Substitutions in a nanobody against an Lrp/AsnC ligand binding domain

The target was an Lrp/AsnC ligand binding domain-containing protein from the Terrabacteria group.

Target sequence: PRRPVFHDASRAQHLLAEESVPGGGIEAFVDVRLRPAEDSDDFLAWSSTDTTIDDAVHVTGPYDYLLHIRVCDTADLDRLLRRLKTSAEAAQTQTRIALRSR

Starting nanobody, numbered sequentially along the chain: QVQLVESGGGLVQPGGSLRLSCVDSRSTLGDYISNWYRQAPGKERELVAALDTEGNAVYADSVKGRFTISRDNAKNTVYLQMRDLKPEDTAVYYCNLLSDDGDGEDPWGQGTQVTVSS

Computed backbone of the complex, before any changes:
Amino acid sequence: PRRPVFHDASRAQHLLAEESVPGGGIEAFVDVRLRPAEDSDDFLAWSSTDTTIDDAVHVTGPYDYLLHIRVCDTADLDRLLRRLKTSAEAAQTQTRIALRSR
Amino acid sequence: QVQLVESGGGLVQPGGSLRLSCVDSRSTLGDYISNWYRQAPGKERELVAALDTEGNAVYADSVKGRFTISRDNAKNTVYLQMRDLKPEDTAVYYCNLLSDDGDGEDPWGQGTQVTVSS
């Protein structure tokens, strides 16, 4: 082939990482209680734009939503939790780290 | 407001150990993820360890294998055990629960200084 594929092995690895679950990352489930005035349609719209949130499920009990999230590292976890409080106007969150199979 | 008081910092040589403590005066530690952050001069505050309510922990790559976060609910205290300390670990360390529902900012304590130098 004209391109040296093995010389670009890091590029191929990079493309696979872009298409798959981040390796060595953090998976967690986050309970979210919205502020009383927050519109649930606005929250769902916001959550659908965030690539670290795989799913948002409306739940019963003291929280409104359960989020399934995946982030690359602790810095990404911190940024997500802060986005929940500032951008999505979550009143309270509770995070449980997933012990994903290794 | 949640009031968290950090302690246990100090001056230590490279390779040394310290254990930081964070006491929650409102007894809410068991309800929230517990976090240790650090901020070196001129850098942004970074999350170095998090411990969920079930006792599962995650760590920044720079401290993994050297730092251990733990919690004693009976004493309302979160610990950060630091081993094999390096000059790069020099920073003010803060704990936080990310539980504040006030004016959009979590309250931060004064922190505890850790200095690693020979």

All structures and outcomes here were computed by comparing predicted complexes, and none was measured.

The first variant made Asp31Thr in CDR1, Tyr59His in CDR2 and Leu98Glu in CDR3 of the starting nanobody. Asp31 and Tyr59 had only grazed the target's Gln94 and Thr74, respectively, while Leu98 had rested against its helical Leu81. Computed binding went down sharply, and the starting design remained the incumbent. No reliable pose emerged. A carboxylate is a poor partner for leucine, which made Leu98Glu the natural suspect, although the three changes could not be separated.

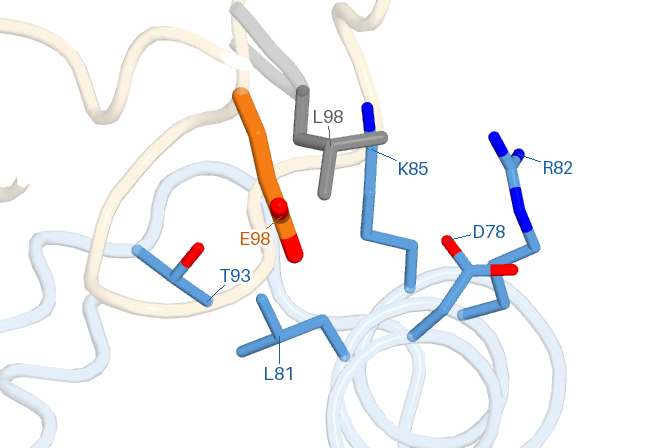
Leu98Glu is shown near the target's Asp78, Leu81 and Arg82, with the old side chain gray, the new one orange and target residues blue. Each close-up shows one of several predicted models, with close polar atoms joined by dashes; the description keeps to bonds found in a majority of the models.

Thr53Ile and Asn56Ile came next, both in CDR2. Thr53 had brushed the target's Gln94 and Arg96, and Asn56 had lain against its Leu99. The pair was predicted to strengthen binding and became the incumbent. In a shifted pose, Ile53 packed against Gln94, Ile56 reached both Ile97 and Leu99, and the nanobody's Ser99 gained a backbone hydrogen bond to the target's Lys85. Extra nonpolar contact along the target strand may have helped, as may the shift itself.

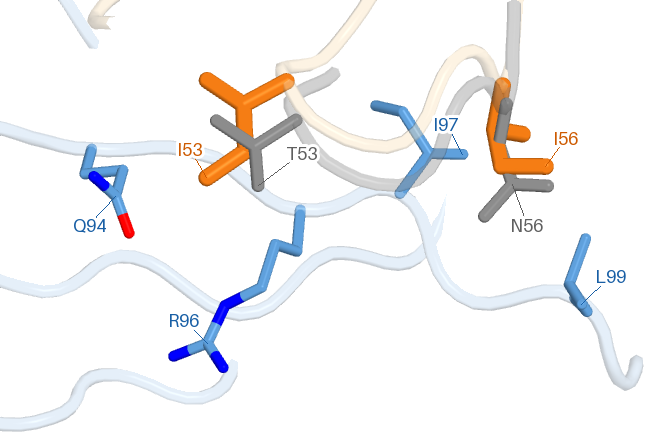
Asn56Ile and Thr53Ile are drawn with the target's Gln94, Arg96, Ile97 and Leu99.

In CDR3, Leu98Gln, Ser99Glu and Gly102Asp were then combined. Leu98 had contacted the target's Leu81, Ser99 had made the backbone hydrogen bond to Lys85, and Gly102 had just reached Arg35. This variant was predicted to weaken binding greatly and was dropped. It could not be placed with confidence. Acids near lysine and arginine look attractive, but any benefit was probably outweighed by losing the hydrophobic leucine or disturbing the loop.

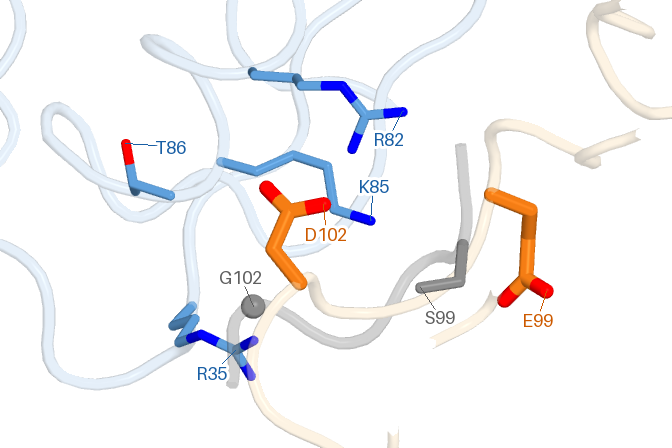
Gly102Asp and Ser99Glu appear alongside the target's Arg35, Arg82 and Lys85.

Another variant combined Ile33Leu in CDR1 with Val58Ala and Tyr59Asn in CDR2. Ile33 had sat on the target's Thr95, Val58 had touched Ile26, Thr74 and Ile97, and Tyr59 had skimmed Thr74. Computed binding went up, and all three substitutions were carried forward. The pose moved again, with Leu33 still on Thr95, Ala58 touching only Ile26, and Asn59 still at the margin of Thr74. These contacts did not explain the gain, though smaller side chains in CDR2 may have let the nanobody settle more comfortably.

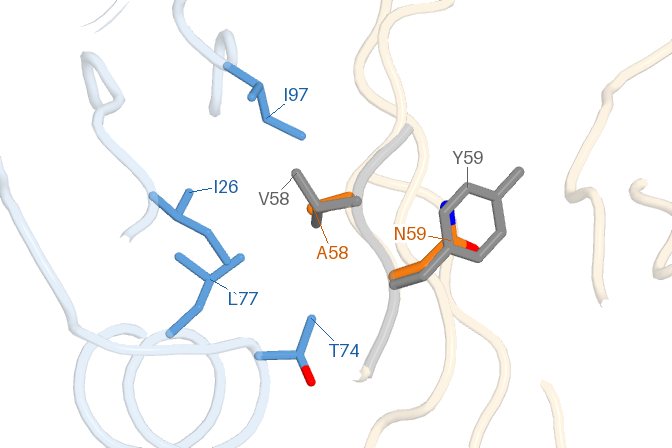
Val58Ala and Tyr59Asn are shown with the target's Ile26, Thr74, Leu77 and Ile97.

Glu54Gly and Ile56Gly in CDR2 were then tried with Gly102Asp in CDR3. Glu54 had no lasting contact, Ile56 had covered the target's Ile97 and Leu99, and Gly102 now formed a backbone hydrogen bond to Arg35. The prediction was for much weaker binding, so the incumbent stayed. With no dependable pose to inspect, the lost isoleucine packing and an altered CDR3 backbone were both plausible causes.

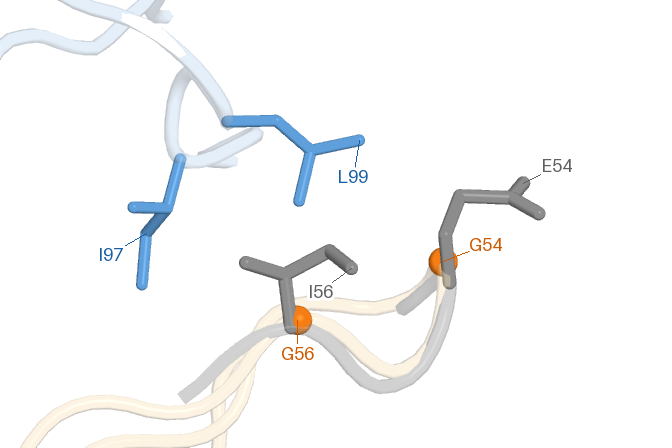
Ile56Gly and Glu54Gly are drawn beside the target's Ile97 and Leu99.

The next variant made only Glu54Gly and Gly102Asp, again replacing a glutamate without a steady partner and the glycine bonded to the target's Arg35. Computed binding dropped steeply here too, and the pair was discarded. No convincing complex formed even with Ile56 in place, so removing that side chain was not needed for the loss. Gly102Asp seemed the likelier cause, since glycine permits backbone angles that other residues adopt less easily.

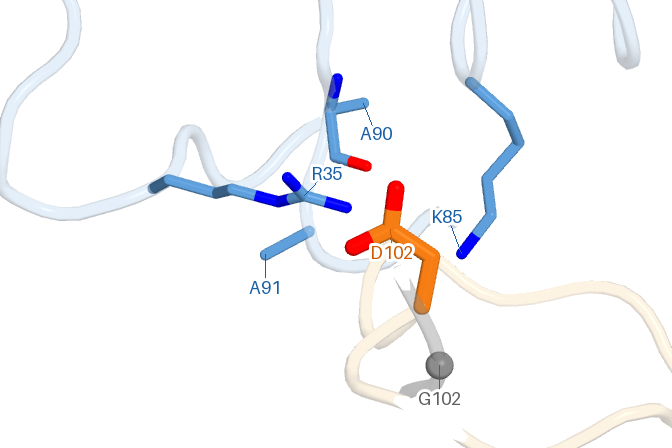
Gly102Asp is shown among the target's Arg35, Lys85, Ala90 and Ala91.

Leu98Lys, Ser99Ala and Asp100Tyr altered three consecutive CDR3 residues. In the incumbent, Leu98 packed against the target's Leu81 and Arg82, Ser99 lightly touched Lys85, Gln92 and Thr93, and Asp100 formed a salt bridge with Lys85. Together they were predicted to weaken binding severely, and none was kept. The pose became uncertain. A lysine would bring positive charge to a helix already bearing Arg82 and Lys85, while tyrosine could not replace the salt bridge, so unfavorable electrostatics was a reasonable explanation.

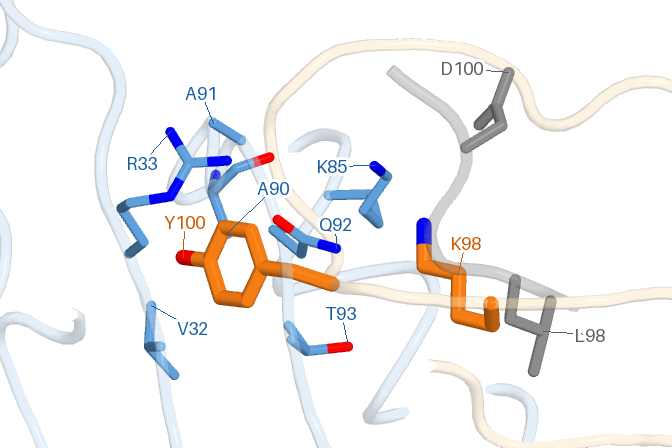
Asp100Tyr and Leu98Lys appear with the target's Arg33, Lys85, Gln92 and Thr93.

Thr28Ile and Ser34Asn in CDR1 were then combined with Glu54Gly and Ile56Gly in CDR2. Of the four original residues, only Ile56 had consistently touched the target, at Ile97 and Leu99. This set was predicted to strengthen binding, and it took over as the incumbent. Ile28, Asn34 and Gly54 made no steady contacts, and Gly56 merely grazed Ile97. As the pose shifted, the nanobody's Asp31 gained a backbone hydrogen bond to Gln94, while its Asp52 stopped packing against Ile97. The benefit was probably indirect, through loop shape, and could not be assigned to one substitution. Both new glycines were tolerated here, which added to the suspicion that Gly102Asp had caused the earlier losses.

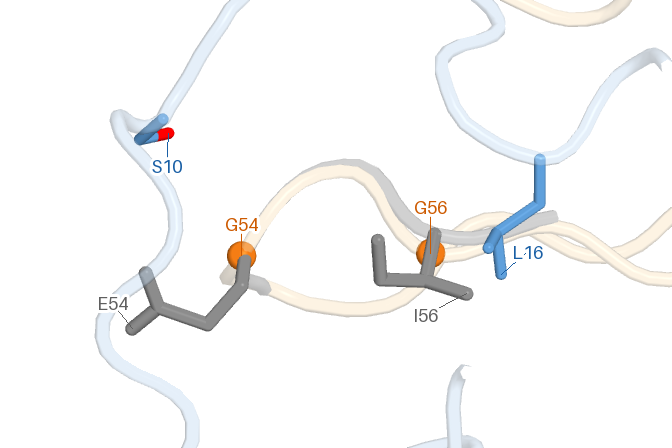
Ile56Gly and Glu54Gly are drawn with the target's Ser10 and Leu16.

The following variant carried Tyr32His in CDR1 and Ile53Leu, Gly55Leu and Ala58Ile in CDR2. Tyr32 had leaned on the target's Gln92, Ile53 on Arg96 and Ala58 on Ile26, while Gly55 had scarcely touched Leu15. Computed binding fell a long way, leaving the incumbent unchanged. No trustworthy pose was found. Added bulk at positions 55 and 58 may have crowded CDR2 against the target, although the other two changes could also have contributed.

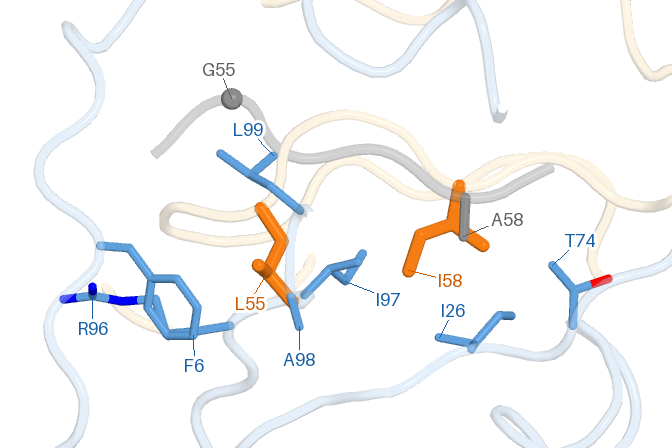
Ala58Ile and Gly55Leu are shown near the target's Phe6, Ile26, Thr74 and Ile97.

Leu33Ile, Ile53Thr and Asn59Tyr returned three positions to their starting residues. Leu33 had packed against the target's Thr95 and Ile53 against Arg96, and Asn59 by now touched and hydrogen bonded to Glu19 in a target loop. The reversions were predicted to weaken binding and were not adopted. Ile33 contacted both Leu81 and Thr95, Thr53 hydrogen bonded to Gln94, and the nanobody's Leu98 picked up Arg82. However, Tyr59 gave up Glu19 for a glancing contact with Thr74, and Asp31 lost its backbone bond to Gln94. The new contacts apparently did not make up for those lost.

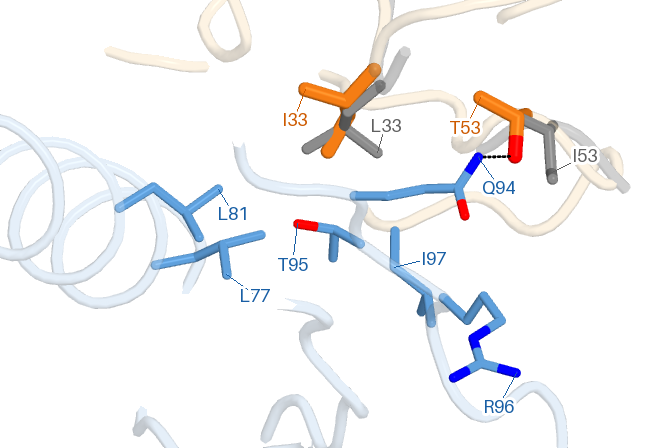
Ile53Thr and Leu33Ile appear with the target's Leu81, Gln94, Thr95 and Arg96.

Leu33Ser in CDR1 was next joined by Gly102Leu and Glu105Leu in CDR3. Leu33 had rested on the target's Thr95, Gly102 had bonded through the backbone to Arg35, and Glu105 had formed a salt bridge with Arg82. Predicted binding went down heavily, and the variant was set aside. It had no well-defined pose. Each change threatened something different: serine offers little nonpolar surface, leucine restricts the backbone more than glycine, and an uncharged residue cannot form an ion pair with arginine.

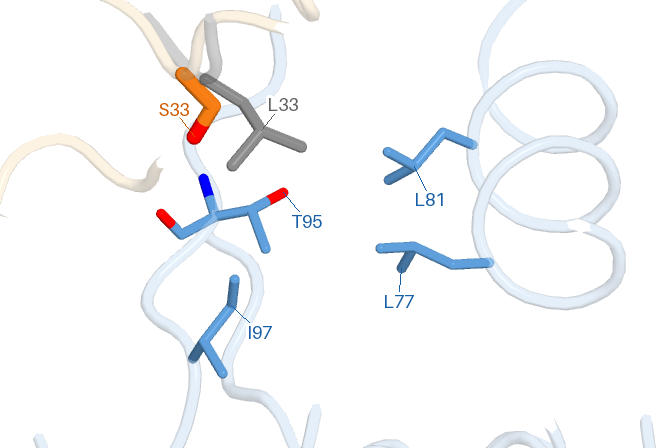
Leu33Ser is drawn with the target's Leu77, Leu81, Thr95 and Ile97.

Leu33Val and Glu105Asp shortened the side chains that met the target's Thr95 and Arg82, respectively, while preserving their chemical character. They were predicted to weaken binding drastically, and the incumbent held. The nanobody again lacked a credible placement. Since hydrophobicity and charge were retained, reach may have mattered at one or both positions, with a single carbon making the difference.

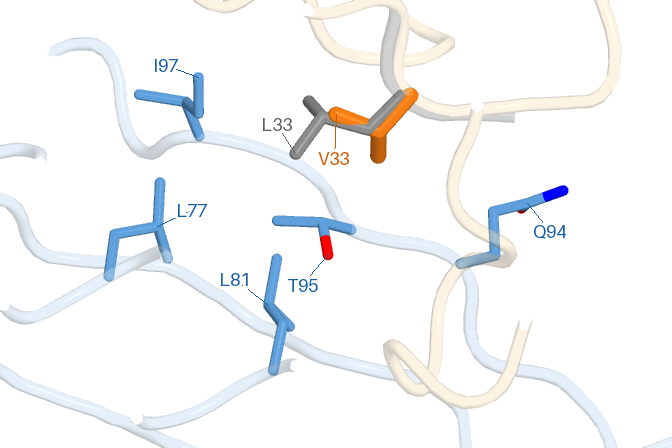
Leu33Val is shown beside the target's Leu77, Leu81, Gln94 and Thr95.

Gly55Leu and Gly104Ala added side chains to CDR2 and CDR3. Gly55 had only brushed the target's Leu15, and Gly104 its Arg35 and Lys85. Computed binding went far down, and neither change was retained. No pose could be assigned with confidence. Such slight contacts did not account for the loss, which suggested that at least one glycine was needed for its small size or backbone freedom.

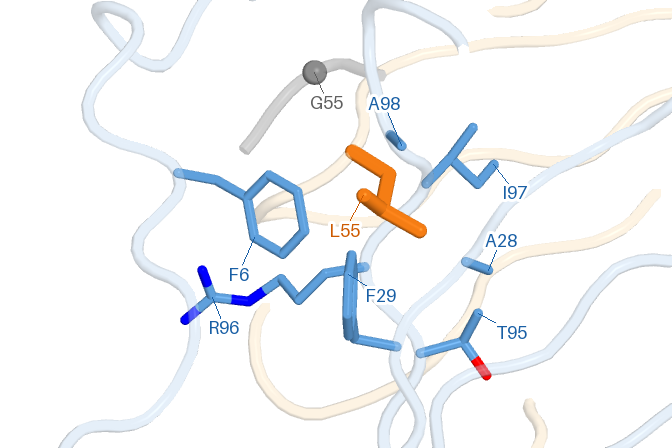
Gly55Leu appears near the target's Phe6, Ala28, Phe29 and Arg96.

Within CDR2, Asp52Ile, Ile53Val and Gly55Asp were tested together. Asp52 had packed against the target's Arg96 and hydrogen bonded to the backbone of Ile97, Ile53 had also lain on Arg96, and Gly55 had grazed Leu15. The combination was predicted to weaken binding substantially and was rejected. Its pose was unresolved. An isoleucine side chain cannot hydrogen bond to the target strand, and the loss of Gly55 may have compounded the problem.

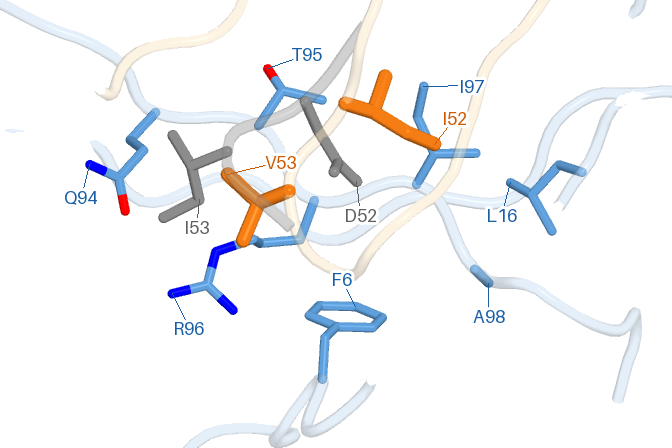
Asp52Ile and Ile53Val are drawn with the target's Gln94, Thr95, Arg96 and Ile97.

Leu33His and Leu98Gln put polar side chains in place of the leucines that contacted the target's Thr95 and Leu81, respectively. A large fall in computed binding followed, and the incumbent stood. No reliable arrangement was obtained. Burying polar groups without hydrogen bonding partners is costly, which would fit the poor showing of every variant with glutamate, glutamine or lysine at position 98, though none changed that position alone.

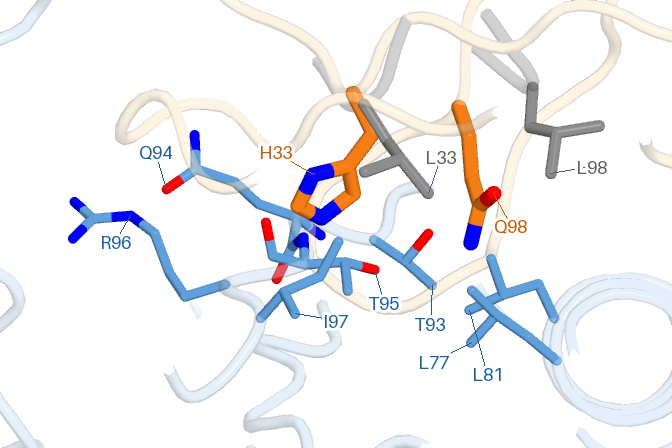
Leu98Gln and Leu33His are shown with the target's Leu77, Leu81, Thr93 and Thr95.

Asp52Tyr and Gly56Glu enlarged two CDR2 residues. Asp52 had engaged the target's Arg96 and the Ile97 backbone, while Gly56 had lightly touched Ile97. Binding was predicted to weaken greatly, and the pair was not carried forward. There was no secure pose to examine. Tyrosine probably could not reproduce the short aspartate's hydrogen bond, and glutamate would bring charge close to a nonpolar patch. Size alone was a less likely problem at position 56, where isoleucine had fitted earlier.

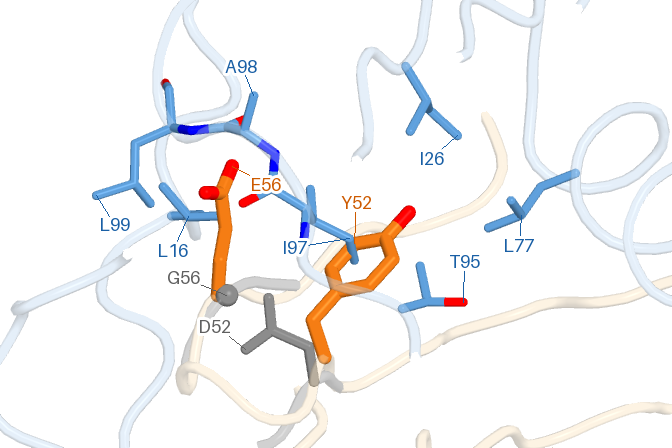
Asp52Tyr and Gly56Glu appear among the target's Leu16, Ile26, Ile97 and Leu99.

The best design overall was the incumbent established by the eighth variant. It differed from the start by Thr28Ile, Ile33Leu, Ser34Asn, Thr53Ile, Glu54Gly, Asn56Gly, Val58Ala and Tyr59Asn. Its predicted binding was far stronger than that of the starting nanobody, although the modelled interface was only moderately certain.

Final sequence: QVQLVESGGGLVQPGGSLRLSCVDSRSILGDYLNNWYRQAPGKERELVAALDIGGGAANADSVKGRFTISRDNAKNTVYLQMRDLKPEDTAVYYCNLLSDDGDGEDPWGQGTQVTVSS

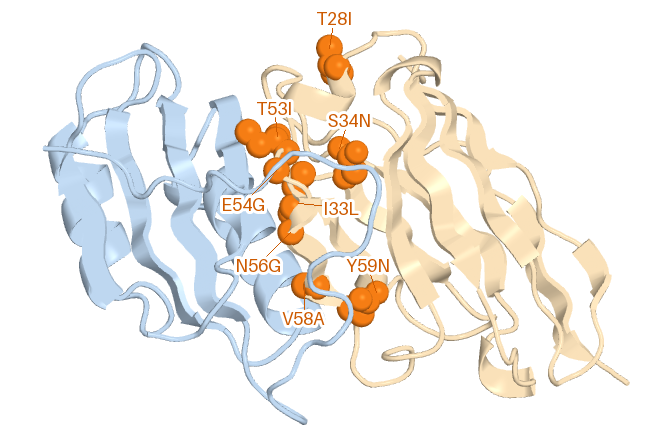
The whole final complex is shown with the target pale blue, the nanobody pale orange and the side chains that differ from the start as orange spheres.

The predictions favored a binder that spanned the target's helix from Thr74 to Lys85 and its strand from Gln92 to Ile97. On the helix, they favored nanobody Leu98 against Leu81 and a full-length glutamate at position 105 paired with Arg82. Two framework residues, never varied, also contributed: Tyr37 hydrogen bonded to Asp78 and Arg82, and Leu47 packed against Thr74 and Asp78. Along the strand, the preferred arrangement had Tyr32 on Gln92, a backbone bond from Asp31 to Gln94, hydrophobic Leu33 on Thr95, Ile53 on Arg96, and the short, polar Asp52 bonded to the Ile97 backbone. Around the edges, it had a small Ala58 against the target's Ile26, Asn59 bonded to Glu19, and the Gly102 backbone bonded to Arg35.

The predictions disfavored polar or charged residues at nanobody position 98, smaller or polar residues at 33, bulky replacements for Asp52, and side chains at Gly55, Gly102 and possibly Gly104. Because every variant combined substitutions, these preferences remained inferences, firmest where the same position had been changed repeatedly with the same result.